# Nanobody designs against late control gene D protein

Target, late control gene D protein (GPD): MQGSIERPLKVLTPQFGERLRVFNQAARTLQSMGIRLLRIAPAENLLEVSPQDGQRLQHKRLTEGYQRHATAGSTRYTVTFEGVTLEWREPISHNRPADYAGIDLTFH

Starting nanobody, numbered sequentially along the chain: QVQLVETGGGLVQPGGSLRLSCTASGFTFSKSYMNWVRQAPGKGLEWLSGILPNGRDTYYVDSVKGRFTISRDNAKNTLYLQMNSLQPDDTAVYFCARFKLVVLDDDDDRDYWGQGTQVTVSS

In silico complex, binder last:
């Protein structure tokens, strides 16, 4: 008998389960490389890293699908790393206070 | 022993509201990625919403955005789902679940599920 309406399914849909497994594996790999994850969005299949780490991963040819997205006041970069979207942001201008925690000011 | 216990289900008219609660014990709730999942009659499990330990980072499937709000109270080990504008298509058993998320500093590799609570939206 293939499946039963009368018994609840404890297994996540294949799409959700596979994406979470991939997300966890990519995150584990990044952490083993000493890369700090600045923002974590599992439902969006997205991890935010520093610009330095994003560029370093590209230099080592560990990423693909590089895209540059202009936004108000900053440029958002995305790449694919082991099936997960990595994102970082760089300001159009780096004119910010020294103690501003990792967020670049918008230009103007 | 791990327990997740859902309460707050019931019968409600279309357009109505319900608030589900899930009380957790036997694991470190305050470090856990907590989720709501539902199963409509004769259907598979549908992930609805998730919330990180900080209580601020929340996620929703598109079909419930703007109608459902996930929240948590780490002091009470309790997860919540506020459901507004309910429609007949929201009729399902609603489960509270803890899923493994590697980025969290939690040595527990297991997924945990509650027994579910029935929500029925009908005239």
């Amino acid at each position: 008998m293939q499946g039963s309406i009368e018994r609840p399914l404890k297994v996540l849909t294949p799409q959700f389960g596979e994406r979470l497994r991939v997300f966890n594996q990519a995150a584990r790999t990044l952490q083993s490389m000493g890369i700090r994850l600045l923002r974590i969005a599992p439902a969006e299949n997205l991890l935010e890293v520093s610009p330095q780490d994003g560029q370093r991963l590209q230099h080592k040819r560990l990423t693909e699908g590089y895209q540059r997205h202009a936004t108000a006041g900053s440029t958002r970069y995305t790449v694919t790393f082991e099936g997960v979207t990595l994102e970082w942001r760089e300001p159009i201008s780096h004119n910010r206070p020294a103690d501003y925690a990792g967020i670049d000011l918008t230009f103007h | 022993q791990v327990q997740l216990v859902e309460t707050g289900g019931g019968l409600v008219q279309p357009g109505g509201s319900l608030r589900l609660s899930c009380t957790a014990s036997g694991f470190t709730f305050s470090k856990s990625y907590m989720n709501w999942v539902r199963q409509a009659p004769g259907k598979g499990l549908e992930w609805l919403s998730g919330i990180l330990p900080n209580g601020r980072d929340t996620y929703y499937v598109d079909s419930v955005k703007g109608r459902f709000t996930i929240s948590r109270d780490n002091a009470k080990n309790t997860l919540y789902l506020q459901m507004n504008s309910l429609q007949p298509d929201d009729t399902a058993v609603y489960f509270c679940a803890r899923f493994k998320l590697v980025v969290l500093d939690d040595d527990d590799d297991r997924d945990y599920w509650g027994q579910g609570t029935q929500v029925t939206v009908s005239s």

All structures and binding effects described here were computed, and none was measured.

## CDR2 and the CDR3 contacts

The first design made the binder replacements Y59M in CDR2 and V103L in CDR3, for a predicted loss. Y59 had hydrogen-bonded to the backbone of target I40 and lain against A41, P42 and A43, while V103 had met target L37 and I40. The variant could not be placed reliably. Methionine lacks tyrosine's ring and hydroxyl, but either replacement could have been responsible.

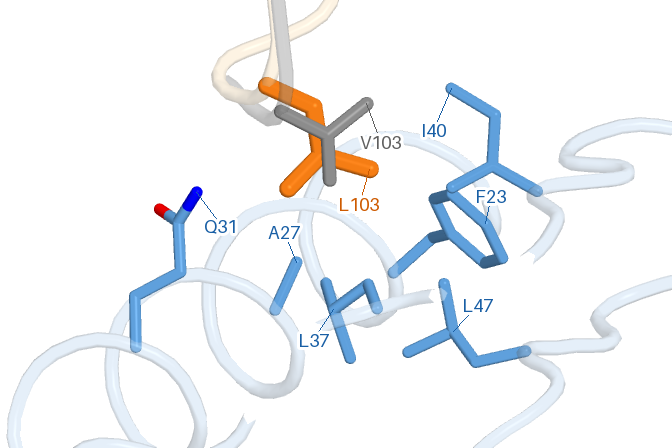
Binder V103L, with the old side chain gray and the new one orange, near target F23, A27, Q31, L37 and I40 in blue. These views use one predicted model apiece and draw its polar contacts as dashes; the text follows the consensus of the predictions, so the two can differ.

Pairing K100G with V103L in CDR3 gave a large predicted loss. Binder K100 had hydrogen-bonded to target N24 through its backbone. Glycine can still make such a bond, but its flexibility may have loosened the loop. No dependable pose emerged to separate that effect from the leucine's.

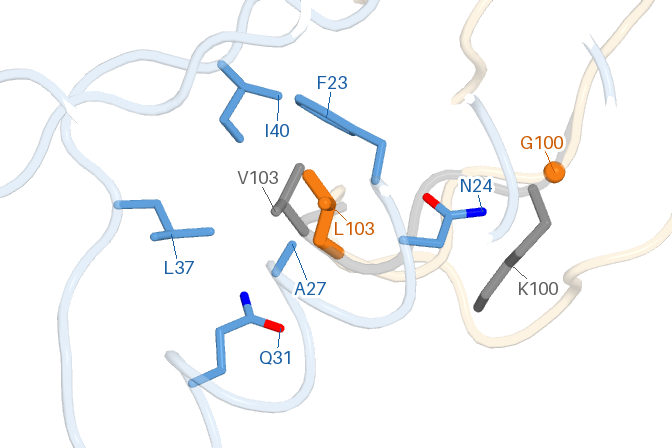
Binder V103L and K100G beside target F23, N24, A27, Q31, L37 and I40.

A design with L52G in CDR2 and F99N, K100L and V103Y in CDR3 was far inferior by the score, leaving the starting nanobody as the baseline. Binder L52 had only grazed target I40, whereas F99 had rested against target L12, F16 and L20. The new contacts were uncertain, but a small, polar asparagine seemed a poor match for that hydrophobic patch.

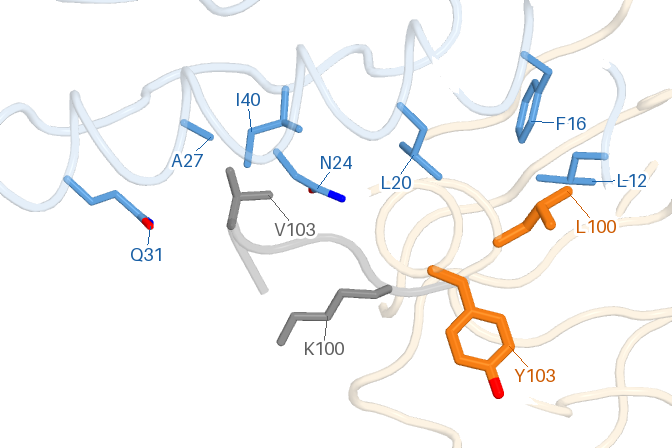
Binder V103Y and K100L laid onto the earlier pose, with target L12, F16, L20, N24, A27, Q31 and I40.

## Around target I40 to E44

Y33F in CDR1 and Y59W in CDR2 together produced a large predicted gain and were carried forward as the new baseline. Binder F33 kept the contact with target P42 and also reached L20. W59 gave up the hydrogen bond to the target I40 backbone, but covered A41 through E44 and hydrogen-bonded to E44. The broader indole, with its own donor, plausibly suited this stretch, although neither replacement was tested alone.

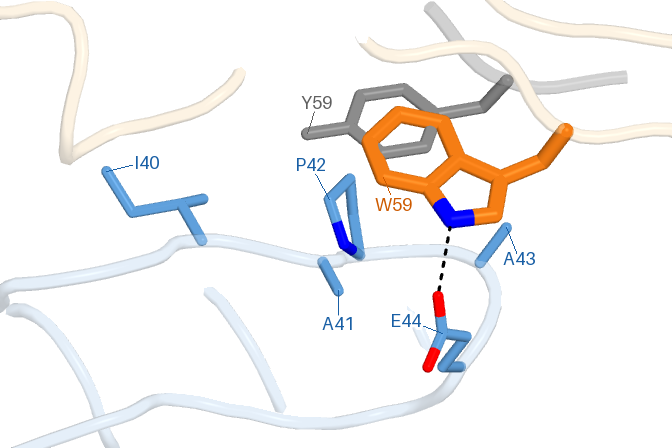
Binder Y59W against target I40, A41, P42, A43 and E44.

The next design combined T58K and W59Y in CDR2 with V103L and R110N in CDR3, and was far inferior by the score. Binder T58 had made no lasting contact, and R110 had only brushed target E6. That pointed toward the loss of tryptophan at target E44 or an altered fit at L37 and I40, though the modelled complex was too uncertain to confirm either.

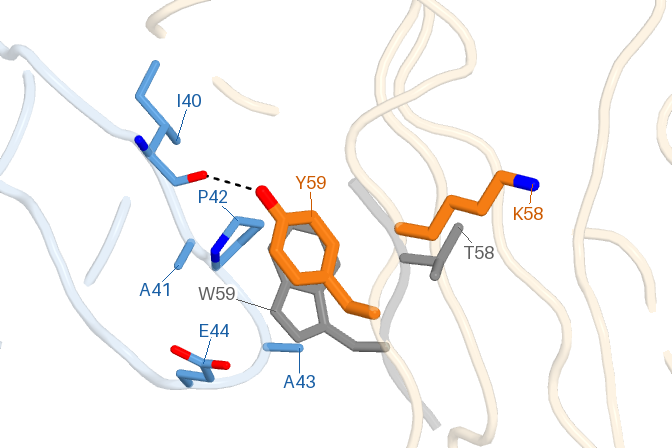
Binder W59Y and T58K near target I40 to E44.

Combining F33W in CDR1 with W59Y, V103L and R110N brought a large predicted loss. Binder F33 had fitted against target L20 and P42, where tryptophan may have been too bulky. There was no reliable pose, however, and the other three replacements had already appeared in a losing design.

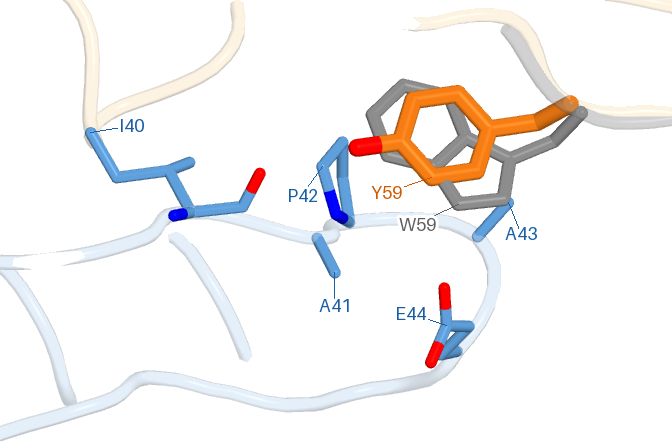
Binder W59Y overlaid on the earlier pose, beside target I40 to E44.

W59Y with the CDR3 replacement V102A was far inferior by the score. Binder V102 had packed against target N24 and R28 and formed a backbone hydrogen bond to N24. Shrinking both side chains probably removed useful surface, though the variant's position was unresolved. This loss occurred with binder V103 intact.

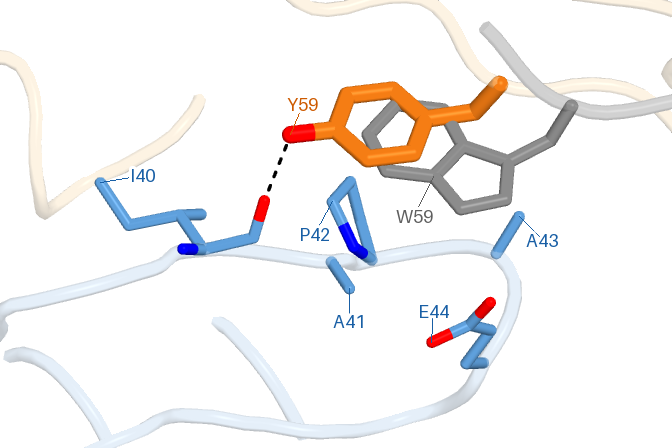
Binder W59Y facing target I40, A41, P42, A43 and E44.

F33L, W59Y, K100Y and Y112E, spread across all three CDRs, led to a large predicted loss. The replacements at binder 33 and 59 reduced two side chains that had met target P42, while Y112 had only skimmed target I5. Thinner packing around the proline was one possible cause, but without a trustworthy pose the four effects could not be separated.

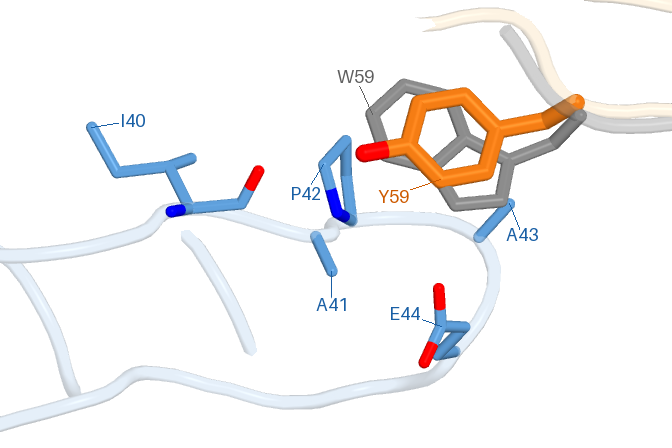
Binder W59Y placed on the earlier pose, with target I40 to E44.

With K31R in CDR1 alongside W59Y, K100G and V103L, the design was far inferior by the score. Binder K31 had no stable partner on the target. The other positions had all made contacts, around target E44, N24 and L37 respectively, and so seemed likelier sources of the loss. The new arrangement could not be established.

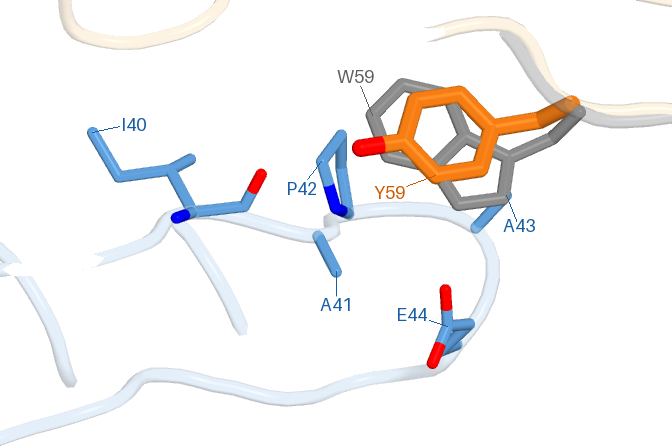
Binder W59Y superimposed on the earlier pose, next to target I40 to E44.

## CDR3 along the target helix

K100Q and V102L, both in CDR3, gave a predicted loss. Both binder positions kept their backbone hydrogen bonds to target N24, but L102 packed only against N24, losing valine's contact with target R28, and the pose shifted. The compact, branched valine may have fitted this helix surface better, although glutamine could also have contributed.

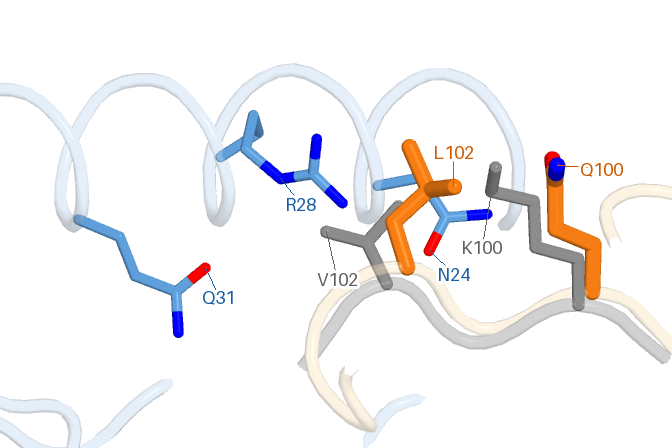
Binder V102L and K100Q beside target N24, R28 and Q31.

The design carrying W59Y, K100A, V103L and R110N was far inferior by the score. Alanine retained the backbone groups through which binder K100 had bonded to target N24, but the prediction left it unclear whether that bond survived. Since W59Y and V103L were present again, the result said little about alanine itself.

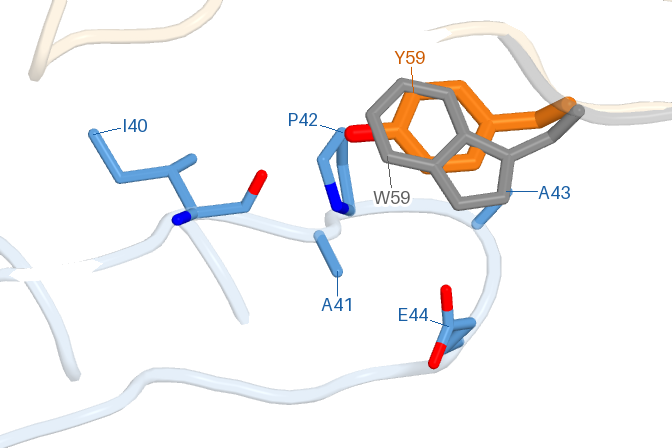
Binder W59Y mapped onto the earlier pose, alongside target I40 to E44.

Four CDR3 replacements, F99M, L101G, R110Y and Y112N, resulted in a large predicted loss. Binder F99 had covered target L12, F16 and L20, and L101 had bridged target F23 and P42, while R110 and Y112 were marginal. No convincing pose was found. Removing the aromatic ring and the whole leucine side chain probably stripped away central hydrophobic packing.

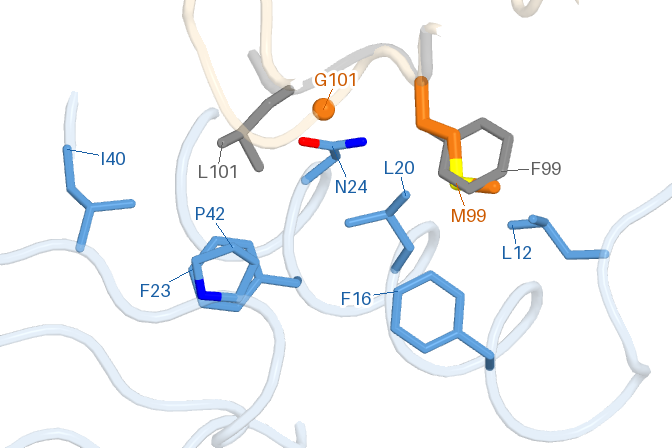
Binder L101G and F99M laid onto the earlier pose, among target L12, F16, L20, F23 and P42.

K31R in CDR1 with K100Y, D105G and D109E in CDR3 was superior by the score, and all four entered the baseline. Binder Y100 kept the backbone hydrogen bond to target N24 and added packing against it. E109 formed a salt bridge with target R28 where D109 had made no steady contact, presumably because glutamate reaches farther. Binder positions 31 and 105 had no lasting contacts before or after. The new interactions offered a reasonable explanation, but neither was isolated.

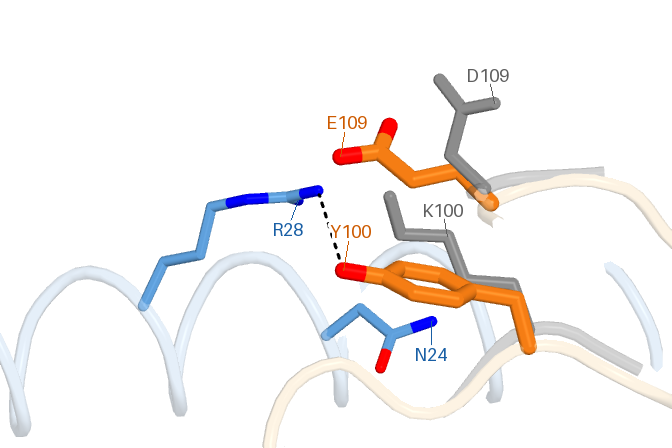
Binder K100Y and D109E with target N24 and R28.

Y100F and Y112D in CDR3 left predicted binding essentially unchanged and were not kept. Binder F100 made the same backbone bond and packing with target N24, suggesting that the tyrosine hydroxyl was dispensable. Neither residue at binder 112 steadily engaged the target. Binder L52 gained packing against target I40, and binder L101 against target L20, without a net benefit.

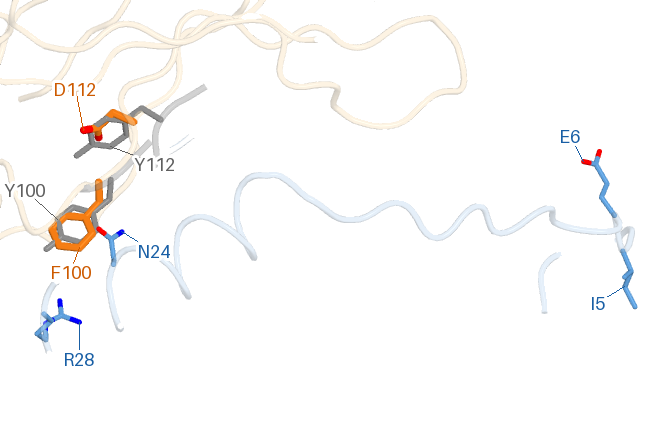
Binder Y100F and Y112D, shown with target I5, E6, N24 and R28.

## The target P42 region and the adjoining helix

A design with W59Y, Y100K, V103L and E109D showed a large predicted loss. Three of these restored starting residues, removing the side chains that had hydrogen-bonded to target E44, packed against N24 and paired with R28. Those reversals could have explained the result, but V103L accompanied them and the variant's contacts remained unknown.

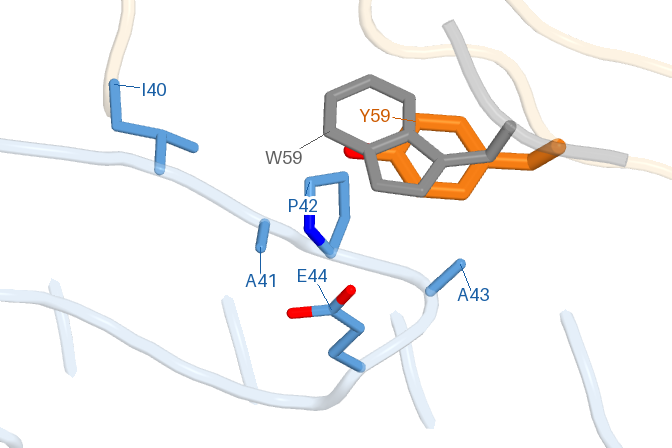
Binder W59Y next to target I40 through E44.

F33S in CDR1 with L52H in CDR2 was far inferior by the score. In this baseline, binder F33 lay against target P42, and L52 lightly touched target I40 and P42. The variant had no well-defined placement. Serine removed a ring from the proline and histidine added polarity nearby, either of which may have been unsuitable for this nonpolar surface.

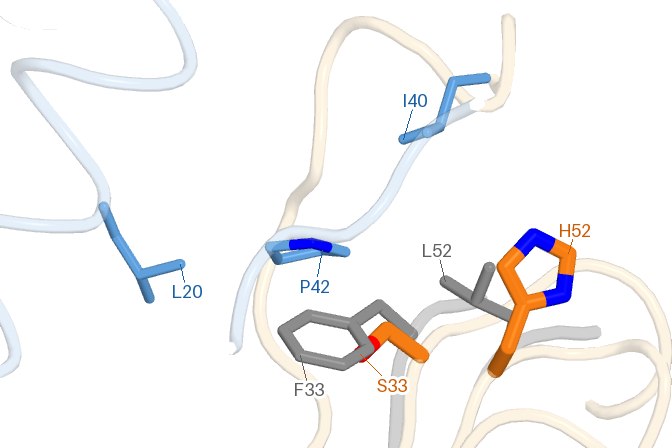
Binder F33S and L52H around target L20, I40 and P42.

F33Y in CDR1 and Y100W in CDR3 came out about level by the score, so the baseline stood. Binder Y33 still met target P42, and W100 preserved both the backbone bond and the packing at target N24. Both sites appeared to tolerate another aromatic residue. This also suggested that Y59W had mattered more than Y33F in their earlier joint gain, unless the present replacements offset each other.

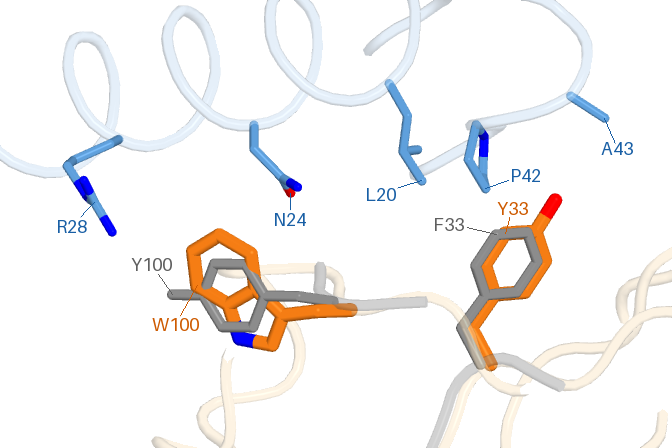
Binder Y100W and F33Y with target L20, N24, R28, P42 and A43.

W59Y and V103L, with no other replacements, gave a large predicted loss and were not carried forward. Binder W59 had spanned target A41 to E44, and V103 had sat against target L37 and I40. With both changed, the complex could not be modelled with confidence. The pair was therefore enough to cause a loss, perhaps through a smaller ring at one site and a poorer fit at the other, but their shares remained unknown.

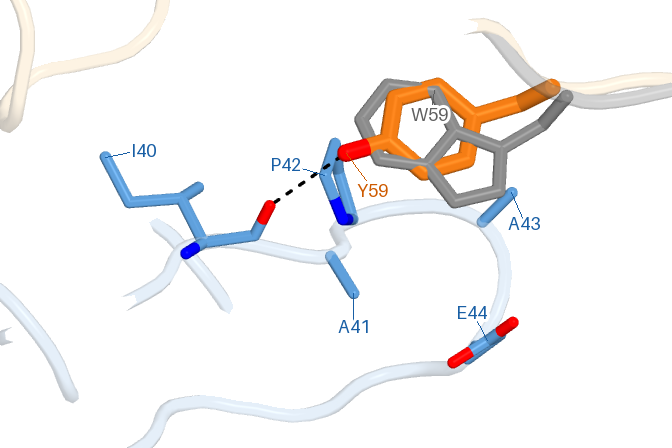
Binder W59Y alongside target I40, A41, P42, A43 and E44.

## The whole interface

The best design carried K31R, Y33F, Y59W, K100Y, D105G and D109E. It was far superior to the starting nanobody by the score, and its interface was predicted with moderate confidence.

Final nanobody: QVQLVETGGGLVQPGGSLRLSCTASGFTFSRSFMNWVRQAPGKGLEWLSGILPNGRDTWYVDSVKGRFTISRDNAKNTLYLQMNSLQPDDTAVYFCARFYLVVLGDDDERDYWGQGTQVTVSS

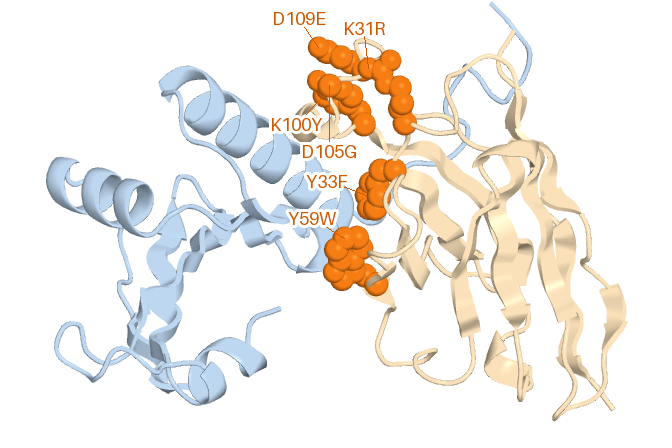
The final complex, with the target pale blue, the binder pale orange and the side chains that differ from the start as orange spheres.

The predictions favored a binder that covered the target's hydrophobic surface. In CDR3, that meant F99 against target L12, F16 and L20, L101 against target F23 and P42, and a compact V103 against target L37 and I40. The framework also contributed, although it was never varied: binder L45 met target K10 to L12, W47 met target F16 and A43, and W113 met target L12.

Around that core, the predictions favored tryptophan at binder 59 to cover target A41 to E44 and hydrogen-bond to E44, and phenylalanine or tyrosine at binder 33 against target P42. Along the helix, the preferred arrangement had an aromatic residue at binder 100 and valine at 102, both bonded through their backbones to target N24, with glutamate at binder 109 reaching target R28.

The predictions disfavored designs with small polar residues at binder 33 or 99, glycine at 100 or 101, or replacements of W59, V102 or V103. All of these were tested in combination, so the cautions apply less firmly to any single residue. The most consistently disfavored combination was tyrosine at binder 59 with leucine at 103.